The target is the CRISPR-associated endoribonuclease Cas2.

Target sequence: MFVVMAYDINVKRVNKALKIGRRYLSWTQNSLFEGELTKAQLAKLKAELKKVIKEDEDSIVFYLVRRPQYMERQVMGKEKGELGLIL
Starting nanobody, the first parent, numbered sequentially along the chain: QVQLQESGGGLVQAGGSLKLSCTASGLTESVFALGWFRQIARKKREFVASIYLYLPLTNYLDSVKGRFIISRDDAKNTLYLQMNSLKPEDTAVYYCAARRFGGPSNDADSYKYWGQGTQVTVSS

Co-folded model of the target and the binder:
């Protein structure tokens, strides 16, 4: 599946999260990763990120895309809305 | 067949604004994102901005973030680029492009379909 990961993570923790993200996805711009993952790889990525973020402060949004017109949105941490530019 | 047509280019003074339009026809379920690239003479096409058709996300080149706004009107099948606080270094031919599923949004090689380009000239 194709995954788009948008994030808003405190500067104290963001470098660790980026190192994790780069092992699974391509960094395409600030606050954004993209790439193809299996369900197992996505679960592993989420487990690693959960160990690093503070869920009451940080926000990660995963957009899971199987086909261009089919998308599932998943949030880790705080819900901050839909505007990727804000991250 | 996907067809893209840019308009709205022109000459503008530094600090000014310009709004580019791109009408799209023949978009299929295989098109995942639309984007703007620009080409300064003798250089590769540089990513400017993109918008996903099915995700509420936009991407920007760092040097234009906060100055340029990408948007679309689905009813008119039109992509826009509002360019504010223009600088002479923004002078380029601007291209509208469409990409299929997969690949990085900021890589020109990910984009299959291209318009003809519209010239933007920012005078000092």
């Amino acid at each position: 599946m194709f995954v788009v990961m948008a994030y808003d993570i405190n500067v104290k923790r963001v470098n660790k999260a980026l190192k994790i993200g780069r092992r699974y996805l391509s960094w395409t711009q600030n606050s954004l990763f993209e790439g193809e993952l299996t369900k197992a790889q996505l679960a592993k990525l989420k487990a690693e990120l959960k160990k690093v973020i503070k869920e009451d402060e940080d926000s990660i949004v995963f957009y899971l895309v199987r086909r261009p017109q089919y998308m599932e949105r998943q949030v880790m941490g705080k819900e901050k809305g839909e505007l990727g530019l804000i991250l | 067949q996907v067809q893209l047509q840019e308009s709205g280019g022109g000459l503008v003074q530094a600090g000014g604004s310009l709004k580019l339009s791109c009408t799209a026809s023949g978009l299929t379920e295989s098109v995942f994102a639309l984007g703007w690239f620009r080409q300064i003479a003798r250089k590769k096409r540089e990513f400017v901005a993109s918008i996903y058709l099915y995700l509420p996300l936009t991407n920007y080149l760092d040097s234009v973030k906060g100055r340029f706004i990408i948007s679309r009107d689905d009813a008119k099948n039109t992509l826009y680029l509002q360019m504010n606080s223009l600088k002479p270094e923004d002078t380029a031919v601007y291209y509208c492009a469409a990409r299929r599923f997969g690949g990085p949004s900021n890589d020109a090689d990910s984009y299959k379909y291209w318009g003809q380009g519209t010239q933007v000239t920012v005078s000092s």

All structures and outcomes described here were computed, not measured, and the predicted effects on binding could be wrong.

The first candidate carried a single substitution, L to R at position 55, in CDR2 of the nanobody. In the parent, L55 sat among hydrophobic side chains of the target, touching V4, Y63, V65 and M71. The calculation strongly disfavored the change, and the parent was kept. With R55 in place, the model no longer settled on a reliable placement of the nanobody, so no new contacts can be described. The likely reason is that a long, positively charged side chain was a poor replacement for an aliphatic one in such greasy surroundings.

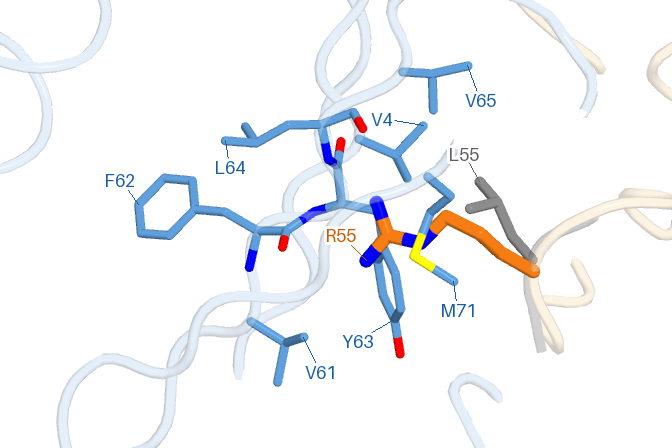
The L to R substitution at position 55, laid onto the parent's pose, with the old side chain in gray, the new one in orange and target residues including V4, Y63, V65 and M71 in blue. These views use one predicted model apiece and draw its polar contacts as dashes; some don't hold up in repeat predictions, and the text doesn't count them.

The next candidate, built on the same parent, had R to K at position 99 in CDR3. R99 formed a salt bridge with the target's E34. The candidate ranked about level with the parent, which therefore stayed in place. K99 made no lasting contact with the target in the model, so the salt bridge was lost without a clear predicted cost. Lysine keeps the positive charge, and a general attraction to the acidic E34 may have made up for the missing contact.

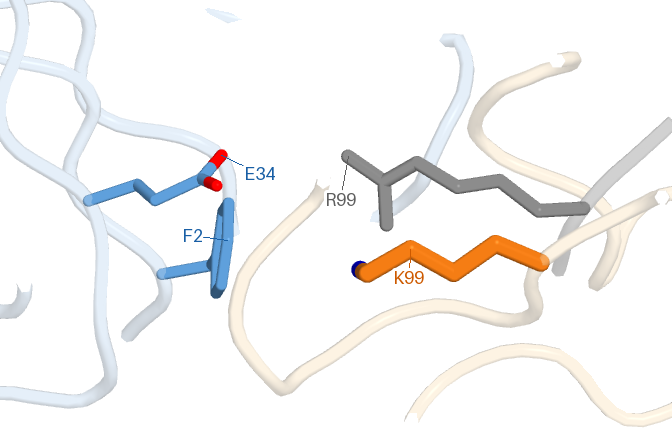
The R to K substitution at position 99, with the target's F2 and E34.

Three substitutions were then combined: F to L at position 32 in CDR1, Y to F at position 52 in CDR2, and F to E at position 101 in CDR3. In the parent, F32 lay against the target's F2, V65 and P68, and F101 covered the same three residues plus R66. Y52 touched V4 and hydrogen-bonded to E34. Predicted affinity decreased by a large margin, and the parent was retained. The modelled complex lost its dependable arrangement, leaving no contacts to compare. The three effects cannot be separated, but placing a negative charge at position 101, where an aromatic ring had met a largely hydrophobic patch, probably contributed.

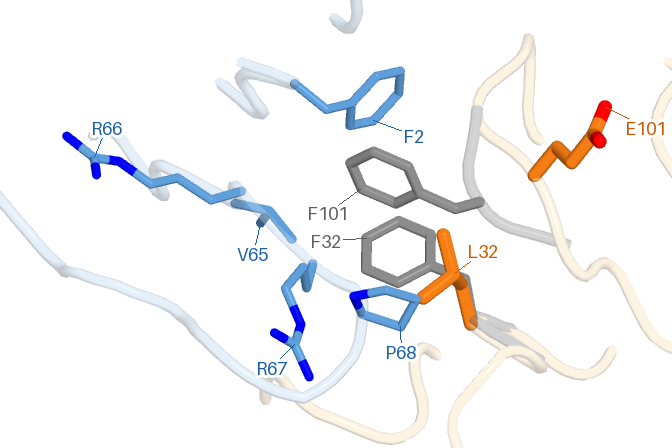
The F to E substitution at position 101 and F to L at position 32, laid onto the parent's pose, with the target's F2, V65, R66, R67 and P68.

A single substitution followed at position 100 in CDR3, R to L. R100 had no lasting contact with the target, although it sat next to R99 in the chain. This candidate ranked better and became the new parent. L100 made no lasting contact either, so the modelled interface does not explain the gain.

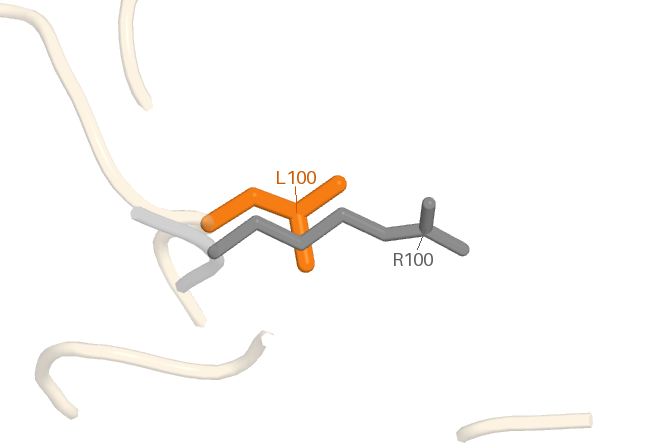
The R to L substitution at position 100, where no target residue lies close enough to be drawn.

On this new parent, G was changed to D at position 102, also in CDR3. G102 only grazed the target's F2. The calculation saw essentially no difference, and the parent was unchanged. D102 had no stable contact with the target. Since the glycine had contributed so little, there was probably little to lose.

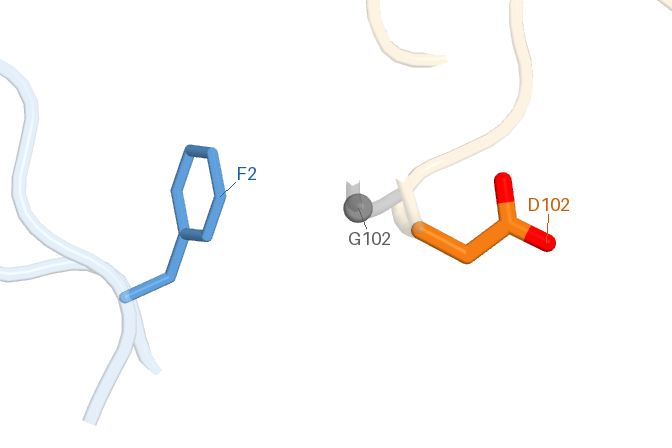
The G to D substitution at position 102, with the target's F2.

The following candidate combined L to I at position 55, G to I at position 103 and S to A at position 105. L55 rested against the target's V4, Y63 and M71, G103 skimmed F2 and E34, and S105 came only lightly near T28 and E34. The combination was favored by the calculation, and all three substitutions passed into the new parent. I55 kept V4 and Y63, while I103 still made only slight contact with F2 and E34. A105 now lay against T28, and its backbone hydrogen-bonded to E34. Elsewhere, the binder's Y52 gained contact with V4, and its P104 with F2 and E34. The gain belongs to the set, since none of the three was tried alone here, but isoleucine at position 55 at least preserved the aliphatic character that suits V4 and Y63.

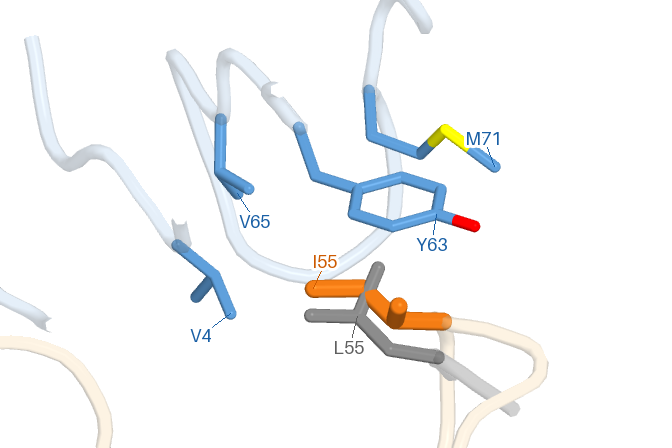
The L to I substitution at position 55, with the target's V4, Y63, V65 and M71.

Position 52 was next, with Y to H alone. Y52 touched the target's V4 and E34 and also hydrogen-bonded to E34. The candidate ranked far worse, so the parent stood. H52 kept the hydrogen bond to E34 but lost V4, and the whole pose shifted. The binder's E29 moved from Q69 to F2, F32 exchanged V65 for E34, and Y54 exchanged P68 for V65. Histidine is smaller and more polar than tyrosine, which probably made it a weaker partner for V4 even with the polar contact intact.

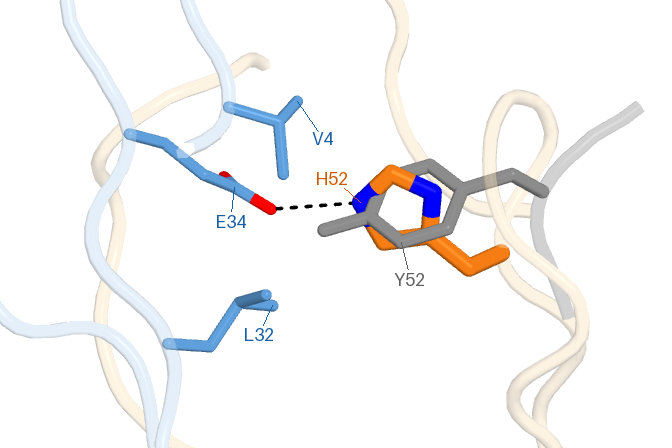
The Y to H substitution at position 52, with the target's V4, L32 and E34.

Another single substitution came at position 101, F to P. F101 covered the target's F2, V65, R67 and P68. Predicted affinity fell sharply, and the parent was kept. P101 reached only F2. The binder's E29 gained P68 and I55 gained V65, but Y54 lost Q69, and N59 lost both its hydrogen bond to N30 and its contact with L32. The small, non-aromatic proline probably could not replace the broad surface of phenylalanine.

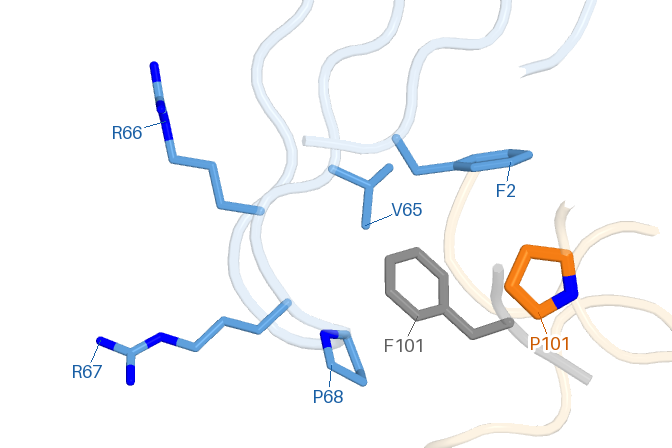
The F to P substitution at position 101, with the target's F2, V65, R66, R67 and P68.

Three substitutions were again joined: F to Q at position 32, N to D at position 59 in CDR2, and F to L at position 101. F32 touched the target's F2, V4 and V65, and F101 held F2, V65, R67 and P68. The side chain of N59 hydrogen-bonded to the backbone of Q29, and N59 also hydrogen-bonded to N30 and lay against L32. The set was heavily disfavored, leaving the parent as it was. Q32 and L101 each retained only F2. D59 kept N30 but lost Q29 and L32, and the binder's Y52 lost its packing against V4 and E34. No single substitution can be blamed, though the loss of two aromatic rings from one hydrophobic area is a plausible part of the cause.

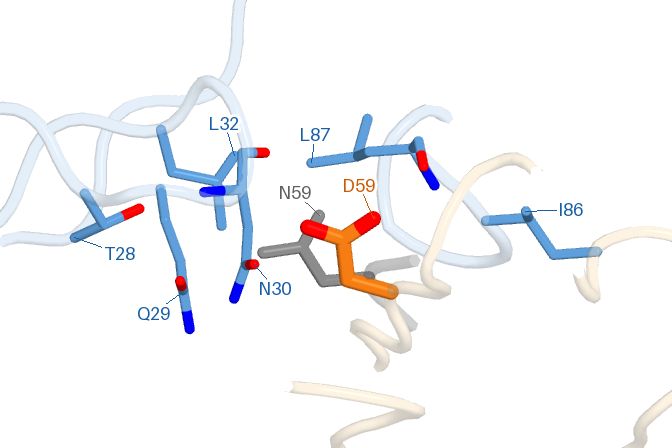
The N to D substitution at position 59, with target residues including Q29, N30 and L32.

At position 105, A was then changed to G. A105 touched the target's T28, and its backbone hydrogen-bonded to E34. The candidate ranked better and became the parent. G105 kept the backbone hydrogen bond but gave up T28, and the binder's N59 lost L32. The surviving bond needs no side chain, which may be why glycine was tolerated. The contacts, being fewer, do not show why it was preferred.

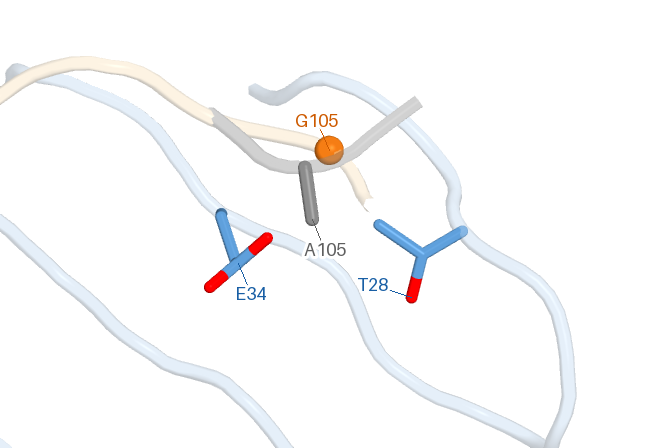
The A to G substitution at position 105, with the target's T28 and E34.

The next set comprised L to G at position 57 in CDR2, F to V at position 101 and I to S at position 103. L57 lay against the target's Y63, F101 spanned F2, V65, R66, R67 and P68, and I103 brushed F2. Predicted affinity decreased greatly, and the parent remained. The model gave no trustworthy placement for the altered nanobody. All three substitutions removed hydrophobic surface, which may explain the result jointly, though their shares cannot be told apart.

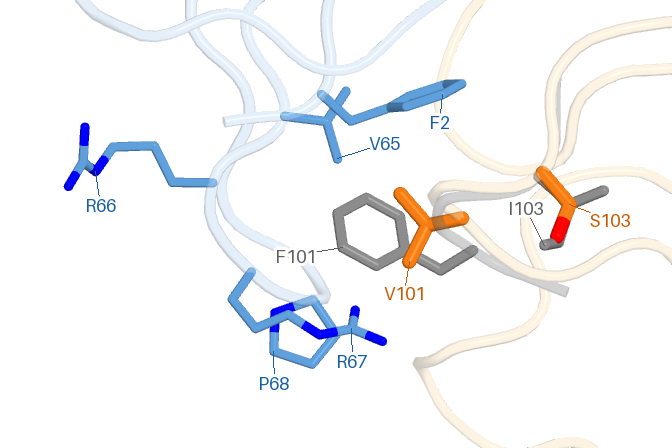
The F to V substitution at position 101 and I to S at position 103, with the target's F2, V65, R66, R67 and P68.

Y to H at position 52 was then tried again, this time on the parent carrying G105. Y52 touched the target's V4 and hydrogen-bonded to E34. The candidate again ranked far worse and was not carried forward. As before, H52 held E34 but not V4, and the pose shifted. The binder's F32 moved from V65 to E34, Y54 left P68 and Q69 for V65, and E29 gained F2. The repeat on a second background supports the same inference, that a hydrogen bond to E34 could not compensate for the lost aromatic contact.

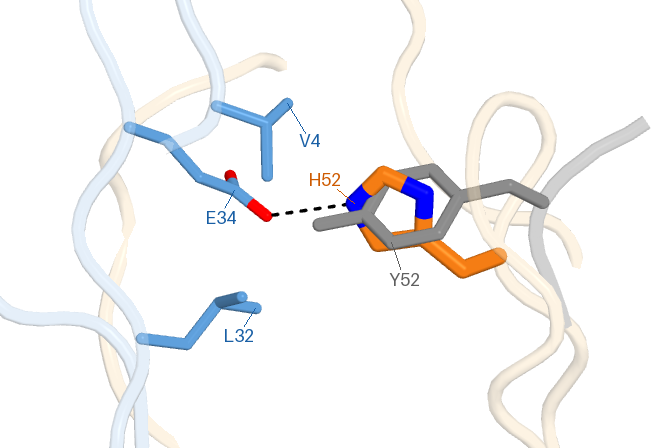
The Y to H substitution at position 52 on the later parent, with the target's V4, L32 and E34.

Another combination held T to A at position 58 in CDR2, I to V at position 103 and P to V at position 104 in CDR3. T58 lay against the target's L87, I103 grazed F2, and P104 touched F2 and E34. The calculation placed the candidate roughly even with the parent, which was kept. A58 formed a backbone-to-backbone hydrogen bond with G84, V103 still only grazed F2, and V104 added S26 to F2 and E34. The binder's F32 lost V4. Modest gains and losses may have offset one another, and the hydrophobic replacements at positions 103 and 104 were conservative ones.

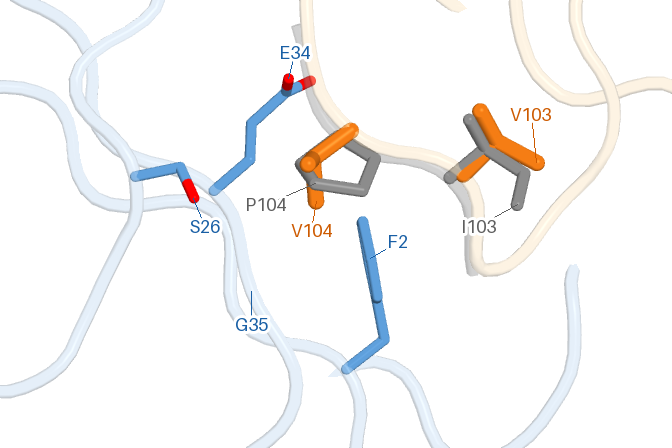
The P to V substitution at position 104 and I to V at position 103, with the target's F2, S26, E34 and G35.

A single substitution, A to V at position 108 in CDR3, came next. A108 had no lasting contact with the target. The ranking hardly moved, and the parent stayed. V108 made no lasting contact either, in keeping with a position away from the modelled interface.

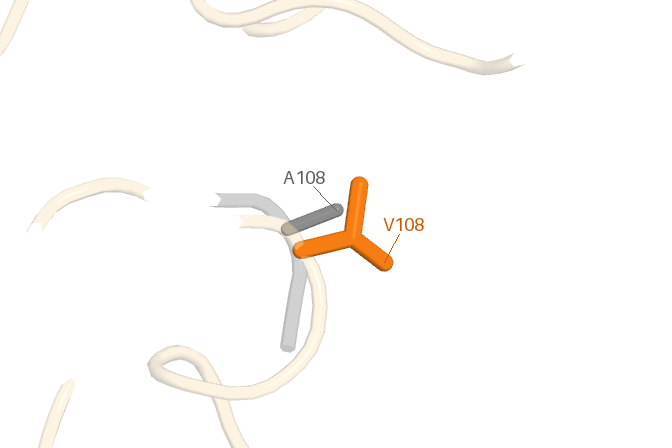
The A to V substitution at position 108, where no target residue lies close enough to be drawn.

The following candidate carried I to P at position 55, G to A at position 102 and P to L at position 104. I55 rested against the target's V4 and Y63, G102 grazed F2, and P104 touched F2 and E34. The set ranked far worse, and the parent was retained. The model again lost any dependable placement, so the contacts cannot apportion the damage. Proline's restricted backbone at position 55 is one possible contributor.

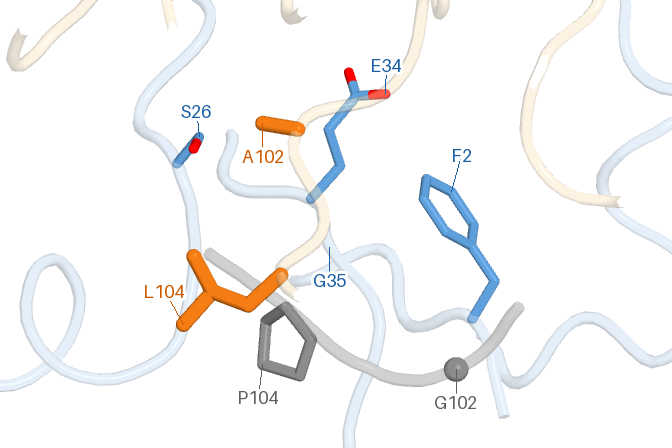
The P to L substitution at position 104 and G to A at position 102, with the target's F2, S26, E34 and G35.

The next candidate combined A to V at position 33 in CDR1, T to I at position 58 and A to V at position 108. Neither A33 nor A108 had a lasting contact with the target, while T58 lay against L87. The combination was favored, and all three substitutions were carried forward. V33 and V108 still made no lasting contact. I58 formed backbone-to-backbone hydrogen bonds with the target's L85 and L87, and lay against I86. The binder's Y60 also gained I86 but lost a backbone hydrogen bond to N30, G105 gained a backbone hydrogen bond to T28, and both F32 and Y52 lost V4. Because V108 alone had been neutral on this same parent, the gain more likely came from the other two or from the combination. The hydrophobic match between I58 and I86 is a reasonable, unproven explanation.

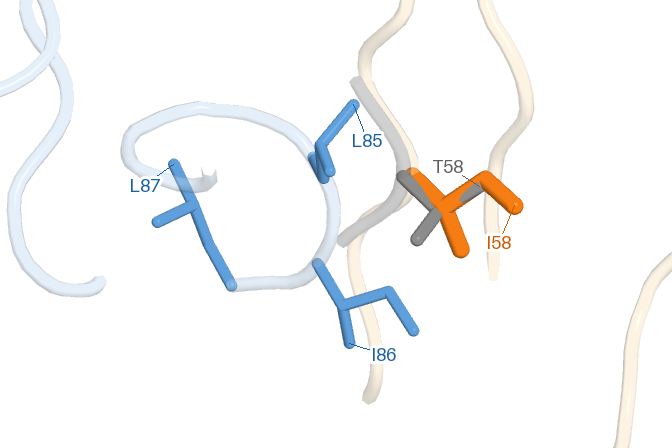
The T to I substitution at position 58, with the target's L85, I86 and L87.

That candidate was the best of the series, and it ranked far better than the starting nanobody. It carried V33, I55, I58, L100, I103, G105 and V108, and its modelled interface was a confident one.

Final nanobody: QVQLQESGGGLVQAGGSLKLSCTASGLTESVFVLGWFRQIARKKREFVASIYLYIPLINYLDSVKGRFIISRDDAKNTLYLQMNSLKPEDTAVYYCAARLFGIPGNDVDSYKYWGQGTQVTVSS

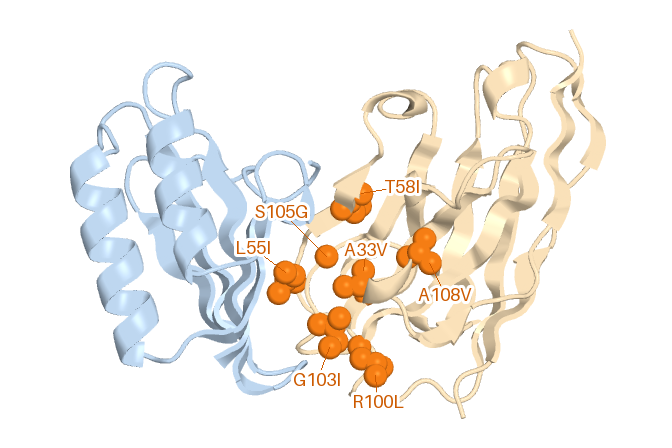
The whole final complex, with the target in pale blue, the nanobody in pale orange and the side chains that differ from the start as orange spheres.

Taken together, the predictions favor a binder that meets this target with hydrophobic and aromatic side chains, supported by a few polar contacts. Position 101 calls for phenylalanine, which covers the target's F2, V65, R67 and P68. Proline alone was strongly disfavored there, and glutamate, leucine and valine appeared only in sets that failed badly. F32 serves the same area, and both sets that replaced it also ranked far worse, though neither isolates it. Position 52 favors tyrosine: histidine preserved the hydrogen bond to E34 and was still heavily disfavored on two backgrounds. Position 55 wants an aliphatic side chain, leucine or isoleucine, against V4, Y63 and M71. Arginine is to be avoided there, and proline is suspect.

Along the target's 84 to 87 stretch, L57 and I58 supply hydrophobic contact, and I58 adds backbone pairing. Glycine at position 57 and isoleucine at position 58 were tested only within sets, so those lessons remain tentative. Position 105 favors glycine, whose backbone can still bond to T28 and E34. At position 104, proline or valine seems acceptable. R99 forms a salt bridge with E34 in the final model, yet lysine ranked about the same, so that exact contact does not appear essential. Away from the contacts, leucine was preferred to arginine at position 100 for reasons the model does not reveal, while valine at position 108 made little difference by itself. The main thing to avoid is putting charged, polar or much smaller side chains where the nanobody covers F2, V4, Y63, V65 and P68.